The target was Methyltransferase type 11 from an Acidobacteriota bacterium.

Target sequence: MQVLDIGCGKNKRLGAIGMDRIALTGVDVVHDLDVFPYPFADNTFDEIYATHVIEHVDSIVRAMEEIHRLAKPNGKVVVVTPHYSDFQSWNDPTHKWHLTTYSFRYFREDYESSYYSKARFKTEKIHIDMARLWRALGFQHLINFSLQHEALRSITKFWEGYLSLVVRAGAMTFVLRAIKECVGRDSAACAPNPTRHLNAETSRPRD

Starting minibinder sequence: SDADADLYRVMGEYFLEMVAMWKRGASPEDIARVHAKAKRENRRAAAFIELGLLMYFGANEPGSPRAKELLRLMREVMLQ

Predicted structure:
Amino acid sequence: MQVLDIGCGKNKRLGAIGMDRIALTGVDVVHDLDVFPYPFADNTFDEIYATHVIEHVDSIVRAMEEIHRLAKPNGKVVVVTPHYSDFQSWNDPTHKWHLTTYSFRYFREDYESSYYSKARFKTEKIHIDMARLWRALGFQHLINFSLQHEALRSITKFWEGYLSLVVRAGAMTFVLRAIKECVGRDSAACAPNPTRHLNAETSRPRD
Amino acid sequence: SDADADLYRVMGEYFLEMVAMWKRGASPEDIARVHAKAKRENRRAAAFIELGLLMYFGANEPGSPRAKELLRLMREVMLQ
Repeated sequence: MQVLDIGCGKNKRLGAIGMDRIALTGVDVVHDLDVFPYPFADNTFDEIYATHVIEHVDSIVRAMEEIHRLAKPNGKVVVVTPHYSDFQSWNDPTHKWHLTTYSFRYFREDYESSYYSKARFKTEKIHIDMARLWRALGFQHLINFSLQHEALRSITKFWEGYLSLVVRAGAMTFVLRAIKECVGRDSAACAPNPTRHLNAETSRPRD
Repeated sequence: SDADADLYRVMGEYFLEMVAMWKRGASPEDIARVHAKAKRENRRAAAFIELGLLMYFGANEPGSPRAKELLRLMREVMLQ
């Protein structure tokens, strides 16, 4: 099993290849995440972790396209980033992006407005951490339950749109699976399908 | 934990069914009976279901008299 830890810092995941912009103890590959391509072959990793990284990059779309390239077919990609309602994430002047539970829907096969990129991911899980008060009052359990069930996603949308600046989240975790199409080799080894993007005029946002 | 697993089990069994019943036009009284069953199995789960349905109605049917009646009935279930 090959594991990549992007932006690993001093706390590289045990047994992973660590990549970071800065040469710290434990970093195996020194590389700027805004410089492409990342220095690995296509379809190399079973798992890729991007923990508190994606909010710093110049282009989330380009970074996710590279992560998609590096992941094996059905490879696991874990993204951890502050929810936009985490006011402490706004303290850091290097945070370029403030994201929601909807921010990665643009890479889904079933989202009709997925035309920013040909890279596709299946969203396996979204998890929200909340401060101790809101966890104790049940909001964390309720929102995480609603995130697992399409019939309840309007509960998540209500919280996120109306309540989240008071009932604040902290870390937001996406567990994604790389979707790849076979091109002339093994049906399990694929590049993104160039014919899978949607035309903007025919797309309806999914909610 | 075992407590969290039981919470999610009860929510999965009753919360999703109550939303399905709502969408099919079931009476508030029938839906509240399912809520009462959830409470008997796990009171904490029943409280989360009540909170979740309050948010669901806020998102989908603000001001609905039918939703207000169900919320009233669920409050009665929780106070027993």

All structures and effects described here were computed, and none was measured.

## Step 1: F15V

In the starting sequence, the first working design, Phe15 on binder helix 1 lay against target Leu142, Phe145, Leu152 and Ile155. Predicted binding was reduced by F15V, and the mutation was dropped. The variant could not be placed reliably on the target, perhaps because valine was too short to span this hydrophobic patch.

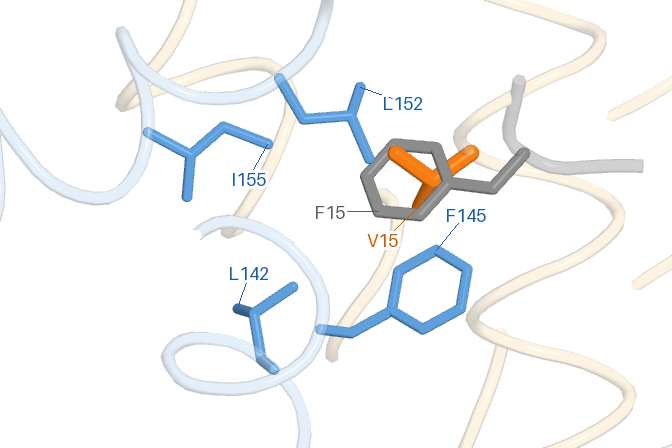
F15V with target Leu142, Phe145, Leu152 and Ile155, showing the old side chain in gray, the new one in orange and target residues in blue. Each close-up shows one of several predicted models, with close polar atoms joined by dashes; the description keeps to bonds found in a majority of the models.

## Step 2: G52I

Gly52 on binder helix 3 made only marginal contact with target Leu142 and Ile155. G52I was expected to hurt binding greatly and was not kept. No dependable complex emerged. A branched side chain probably crowded a spot where glycine let the helix approach closely.

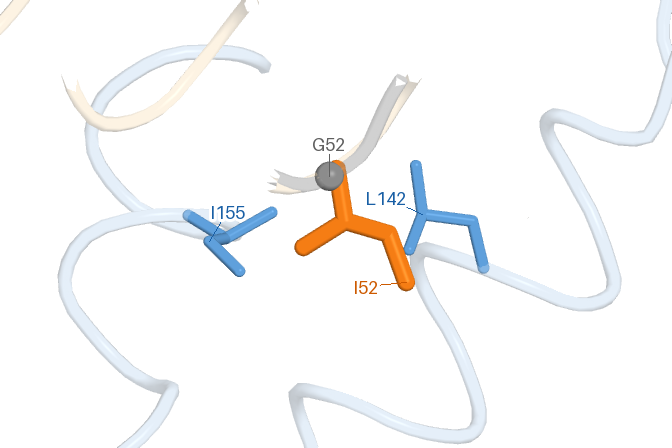
G52I overlaid on the earlier design's pose, with target Leu142 and Ile155.

## Step 3: K23F and R44L

Lys23 on binder helix 1 grazed target Ala151, and Arg44 on helix 3 grazed target His141. Together, K23F and R44L had a strongly negative predicted effect, and both were discarded. The binding geometry became uncertain. Each mutation traded a positive charge for a hydrophobic group, but their effects could not be separated.

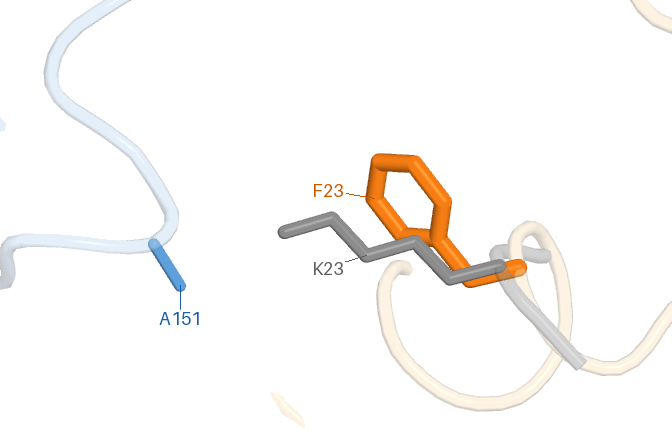
K23F overlaid on the earlier design's pose, with target Ala151.

## Step 4: M11E and G52Y

M11E replaced a helix 1 methionine resting on target Leu142 and Phe145, while G52Y replaced the glycine near target Leu142 and Ile155. The variant was expected to be a far weaker binder and was set aside. Its contacts could not be assigned. A buried charge, an oversized ring or both may have been responsible.

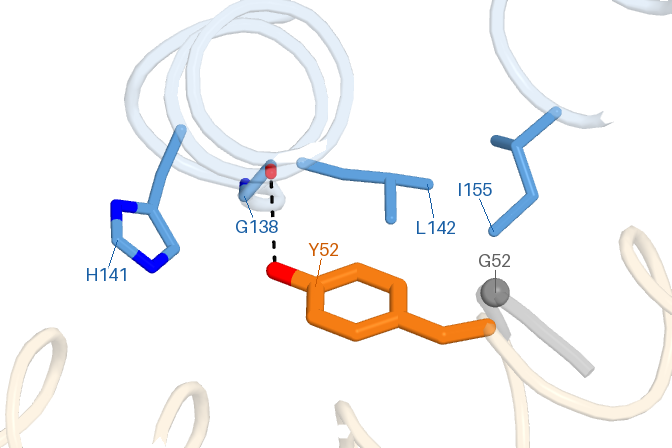
G52Y with target Gly138, His141, Leu142 and Ile155.

## Step 5: G12H and A47R

Gly12 on binder helix 1 scarcely reached target Phe145, and Ala47 on helix 3 had no consistent target contact. Predicted binding was improved by G12H with A47R, and both entered the working design. His12 packed against Phe145, whereas Arg47 still lacked a steady partner. Fuller coverage of the aromatic ring was a plausible cause, although neither mutation was tested alone.

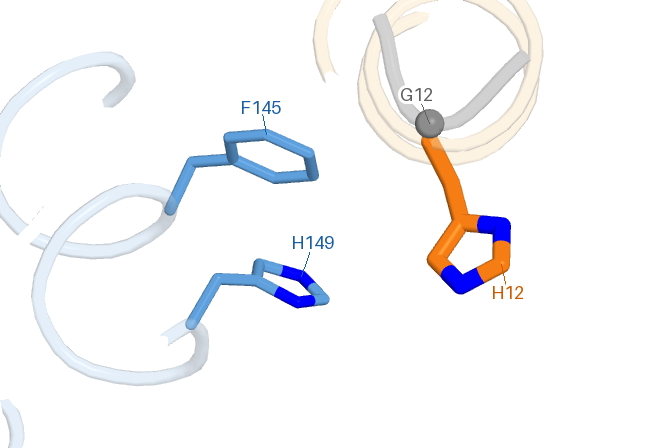
G12H with target Phe145 and His149.

## Step 6: L16F

Leu16 on binder helix 1 sat against target Phe145, His149 and Leu152. L16F was expected to reduce affinity sharply, so leucine stayed. Modelling gave no clear placement. Phenylalanine preserved hydrophobicity, but its larger, rigid ring may not have fitted among these residues.

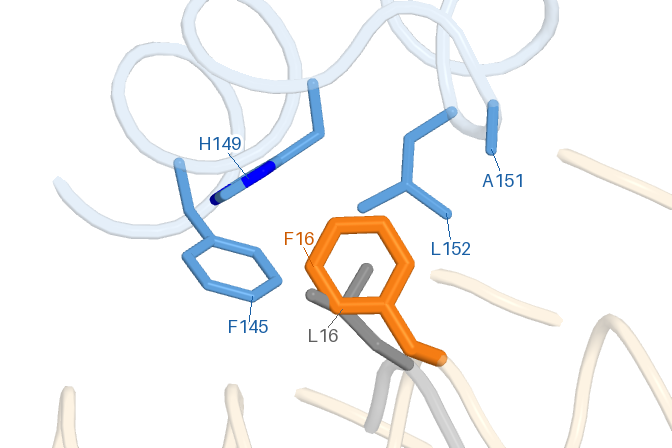
L16F with target Phe145, His149, Ala151 and Leu152.

## Step 7: L7Y

Leu7 on binder helix 1 leaned on target His141. With L7Y, predicted binding was greatly reduced, and the mutation was rejected. No new contacts could be established. The bulk or polar hydroxyl of tyrosine may have been hard to accommodate beside the histidine.

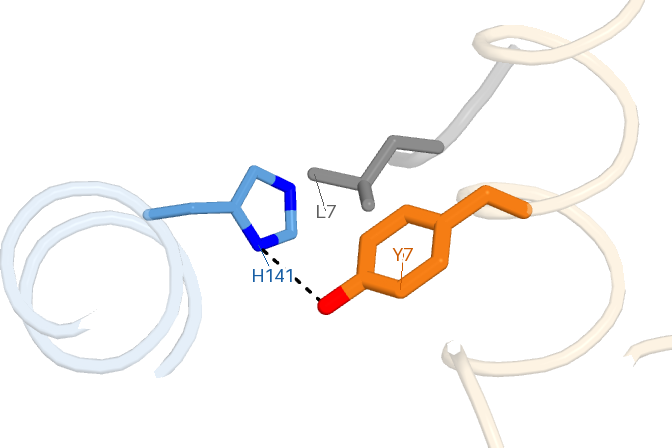
L7Y with target His141.

## Step 8: D4L

Asp4, near the start of binder helix 1, formed a hydrogen bond with target His141. The predicted effect of D4L was negative, and aspartate was retained. Leu4 packed against His141, but its side chain could not hydrogen-bond, suggesting that the polar interaction was worth more here than nonpolar contact.

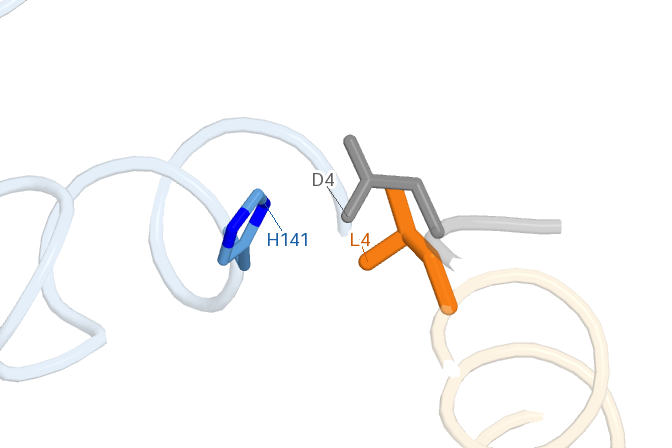
D4L with target His141.

## Step 9: G52I

G52I was tried again, now alongside His12 and Arg47, at the binder glycine that skimmed target Leu142 and Ile155. It was again expected to hurt binding severely and was dropped. The complex was poorly defined, as with every larger residue tried here, consistent with a lack of room.

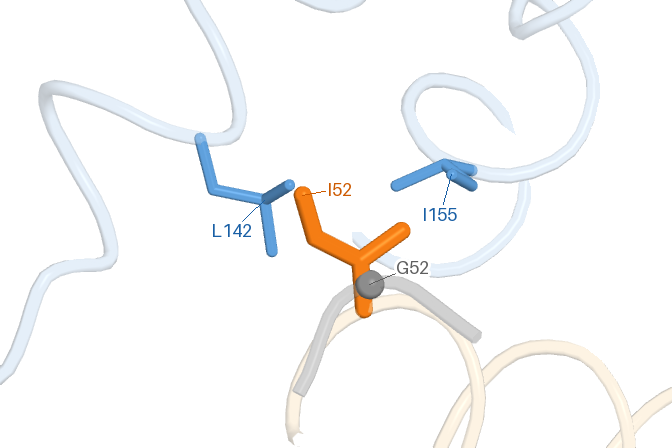
G52I superimposed on the earlier design's pose, beside target Leu142 and Ile155.

## Step 10: K23M

K23M removed the charge of binder Lys23, which lightly touched target Ala151. The variant was expected to be a weaker binder and was not carried forward. Met23 had no persistent target contact, while binder Phe48 gained packing against target Leu137. These contacts did not explain the decline, though both variants lacking this lysine fared worse.

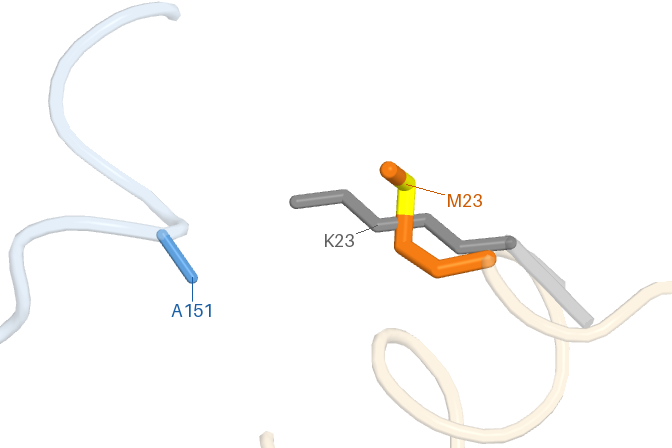
K23M with target Ala151.

## Step 11: Y8I

Tyr8 on binder helix 1 packed against target His141 and Phe145. Y8I was expected to reduce affinity, leaving the working design as it was. The variant had no reliable bound arrangement. Isoleucine probably could not replace the broad, flat surface that tyrosine offered these rings.

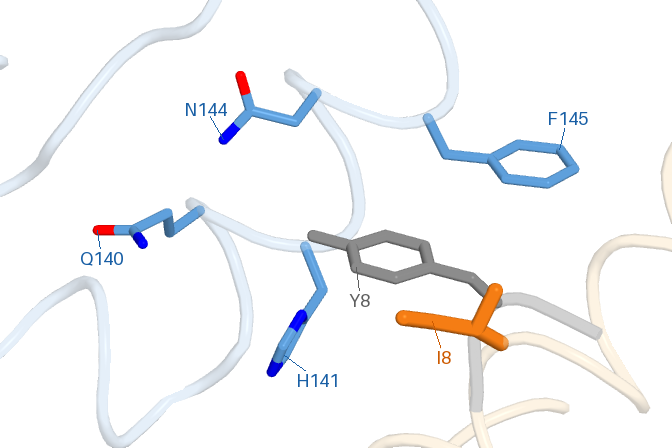
Y8I with target Gln140, His141, Asn144 and Phe145.

## Step 12: L51V

Leu51 on binder helix 3 contacted target Phe139 and Leu142. Predicted binding was essentially unchanged by L51V, which was not adopted. Val51 kept Leu142 but lost Phe139, while target His141 gained packing from binder Asp4 and a hydrogen bond from binder Tyr8. These changes may have offset one another.

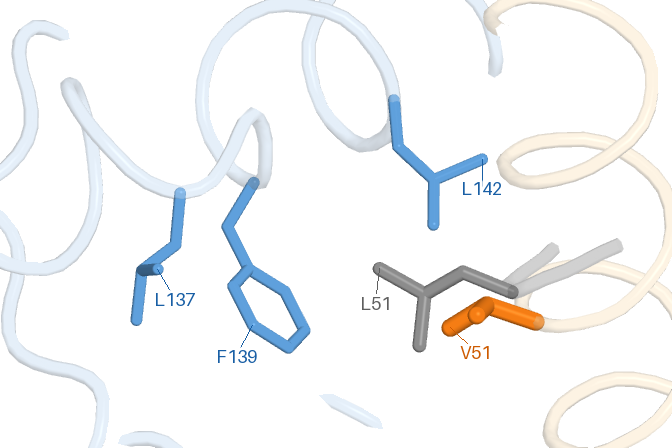
L51V with target Leu137, Phe139 and Leu142.

## Step 13: L16Q

L16Q put a polar amide where binder Leu16 met target Phe145, His149 and Leu152. A far weaker binder was expected, and leucine again remained. The mode of binding was unresolved. Taken with L16F, this suggested that the site needed both nonpolar character and a shape close to that of leucine.

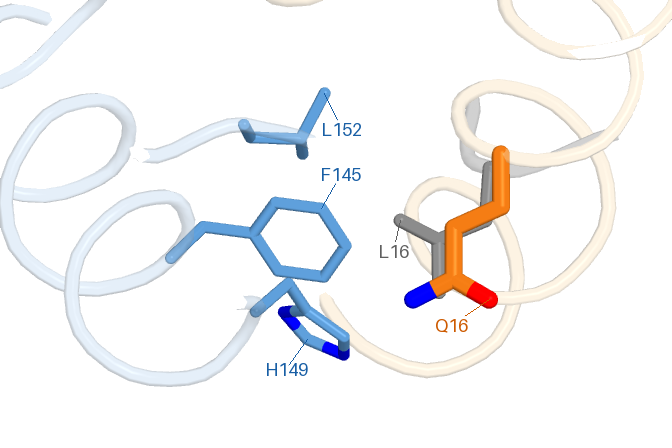
L16Q with target Phe145, His149 and Leu152.

## Step 14: M11T and Y56D

Binder Met11 lay on target Leu142 and Phe145, and Tyr56 on binder helix 3 covered target Ile155. Predicted binding fell steeply with M11T and Y56D, and neither was kept. No trustworthy contacts were obtained. Both residues became smaller and more polar, so either could have weakened hydrophobic packing.

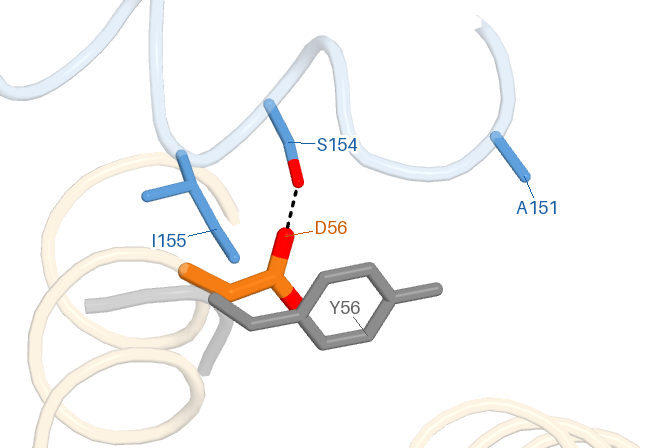
Y56D with target Ala151, Ser154 and Ile155.

## Step 15: F15Y

F15Y added a hydroxyl to the binder ring nestled among target Leu142, Phe145, Leu152 and Ile155. The predicted effect was strongly negative, so phenylalanine stayed. The variant could not be positioned with confidence. Together with F15V, this pointed to a snug, nonpolar site that needed filling but could not accept a hydroxyl.

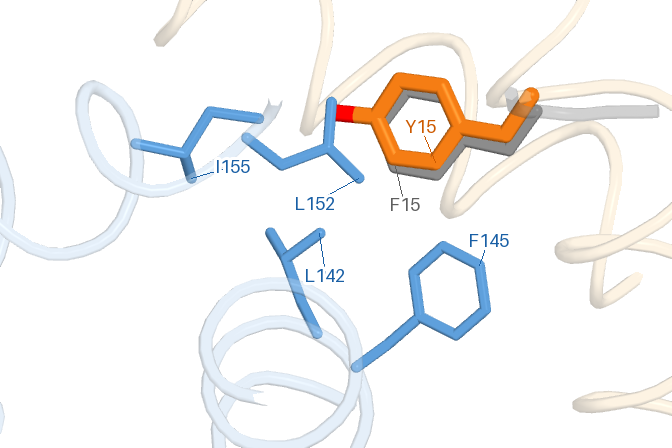
F15Y with target Leu142, Phe145, Leu152 and Ile155.

## Step 16: G58M

Gly58 on binder helix 3 only brushed target Phe158. G58M was expected to enhance affinity and joined the working design. Met58 packed against Phe158, probably covering more of the ring with its flexible, nonpolar chain. Replacing glycine may also have steadied the helix.

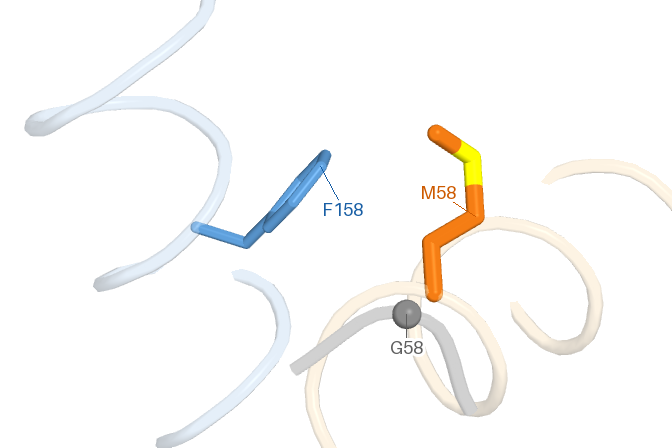
G58M with target Phe158.

## Step 17: F48L

Phe48 on binder helix 3 rested against target Gly138 and His141. F48L was expected to help binding and was kept. Leu48 retained only the Gly138 contact, while binder Arg44 gained hydrogen bonds to the backbone of target Arg135 and Ala136. The smaller side chain may have let this part of the helix settle closer.

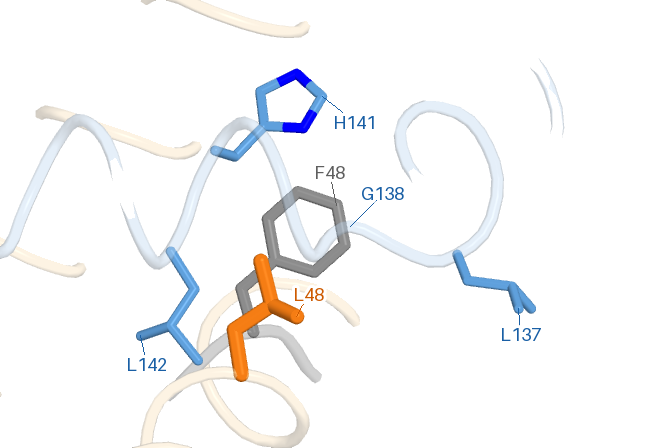
F48L with target Leu137, Gly138, His141 and Leu142.

## Final design and target preferences

The best design combined G12H, A47R, F48L and G58M. It was expected to be a far stronger binder than the start, and its interface was modelled with confidence.

Final sequence: SDADADLYRVMHEYFLEMVAMWKRGASPEDIARVHAKAKRENRRAARLIELGLLMYFMANEPGSPRAKELLRLMREVMLQ

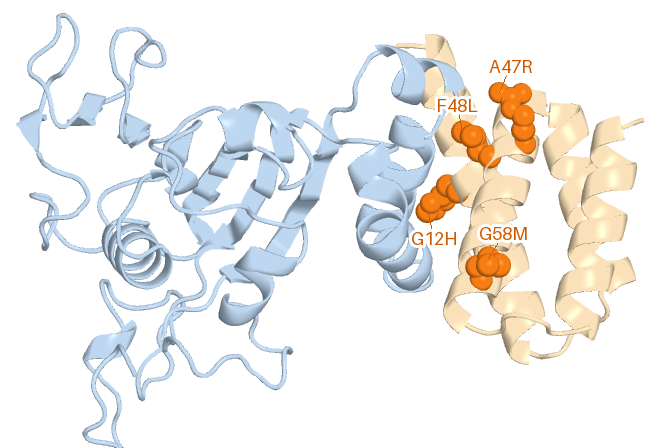
The final complex, with the target in pale blue, the binder in pale orange and side chains differing from the start as orange spheres.

The predictions favored a largely hydrophobic face on binder helices 1 and 3. On helix 1, Phe15 and Leu16 suited the target patch around Phe145 and Leu152, flanked by binder Met11, His12 and Val19. Target His141 was best served by a hydrogen-bonding aspartate at binder position 4, leucine at 7 and an aromatic ring at 8.

On helix 3, the predictions favored glycine at 52, leucine over phenylalanine at 48, and methionine at 58 to reach target Phe158. Position 51 accepted leucine or valine. Binder Met55, Tyr56 and Ala59 covered the target surface around Ile155 and Phe158, while binder Arg44 and Asn60 hydrogen-bonded to the target's backbone and Ser154, respectively. None of those residues was varied alone.

The changes to avoid, according to the predictions, were added bulk at binder positions 7, 16 and 52, polar groups at 15 and 16, and smaller aliphatic residues at 8 and 15. Hydrophobic replacements for Asp4 and Lys23 were also disfavored, as were polar replacements for Met11, although the latter were seen only alongside other mutations.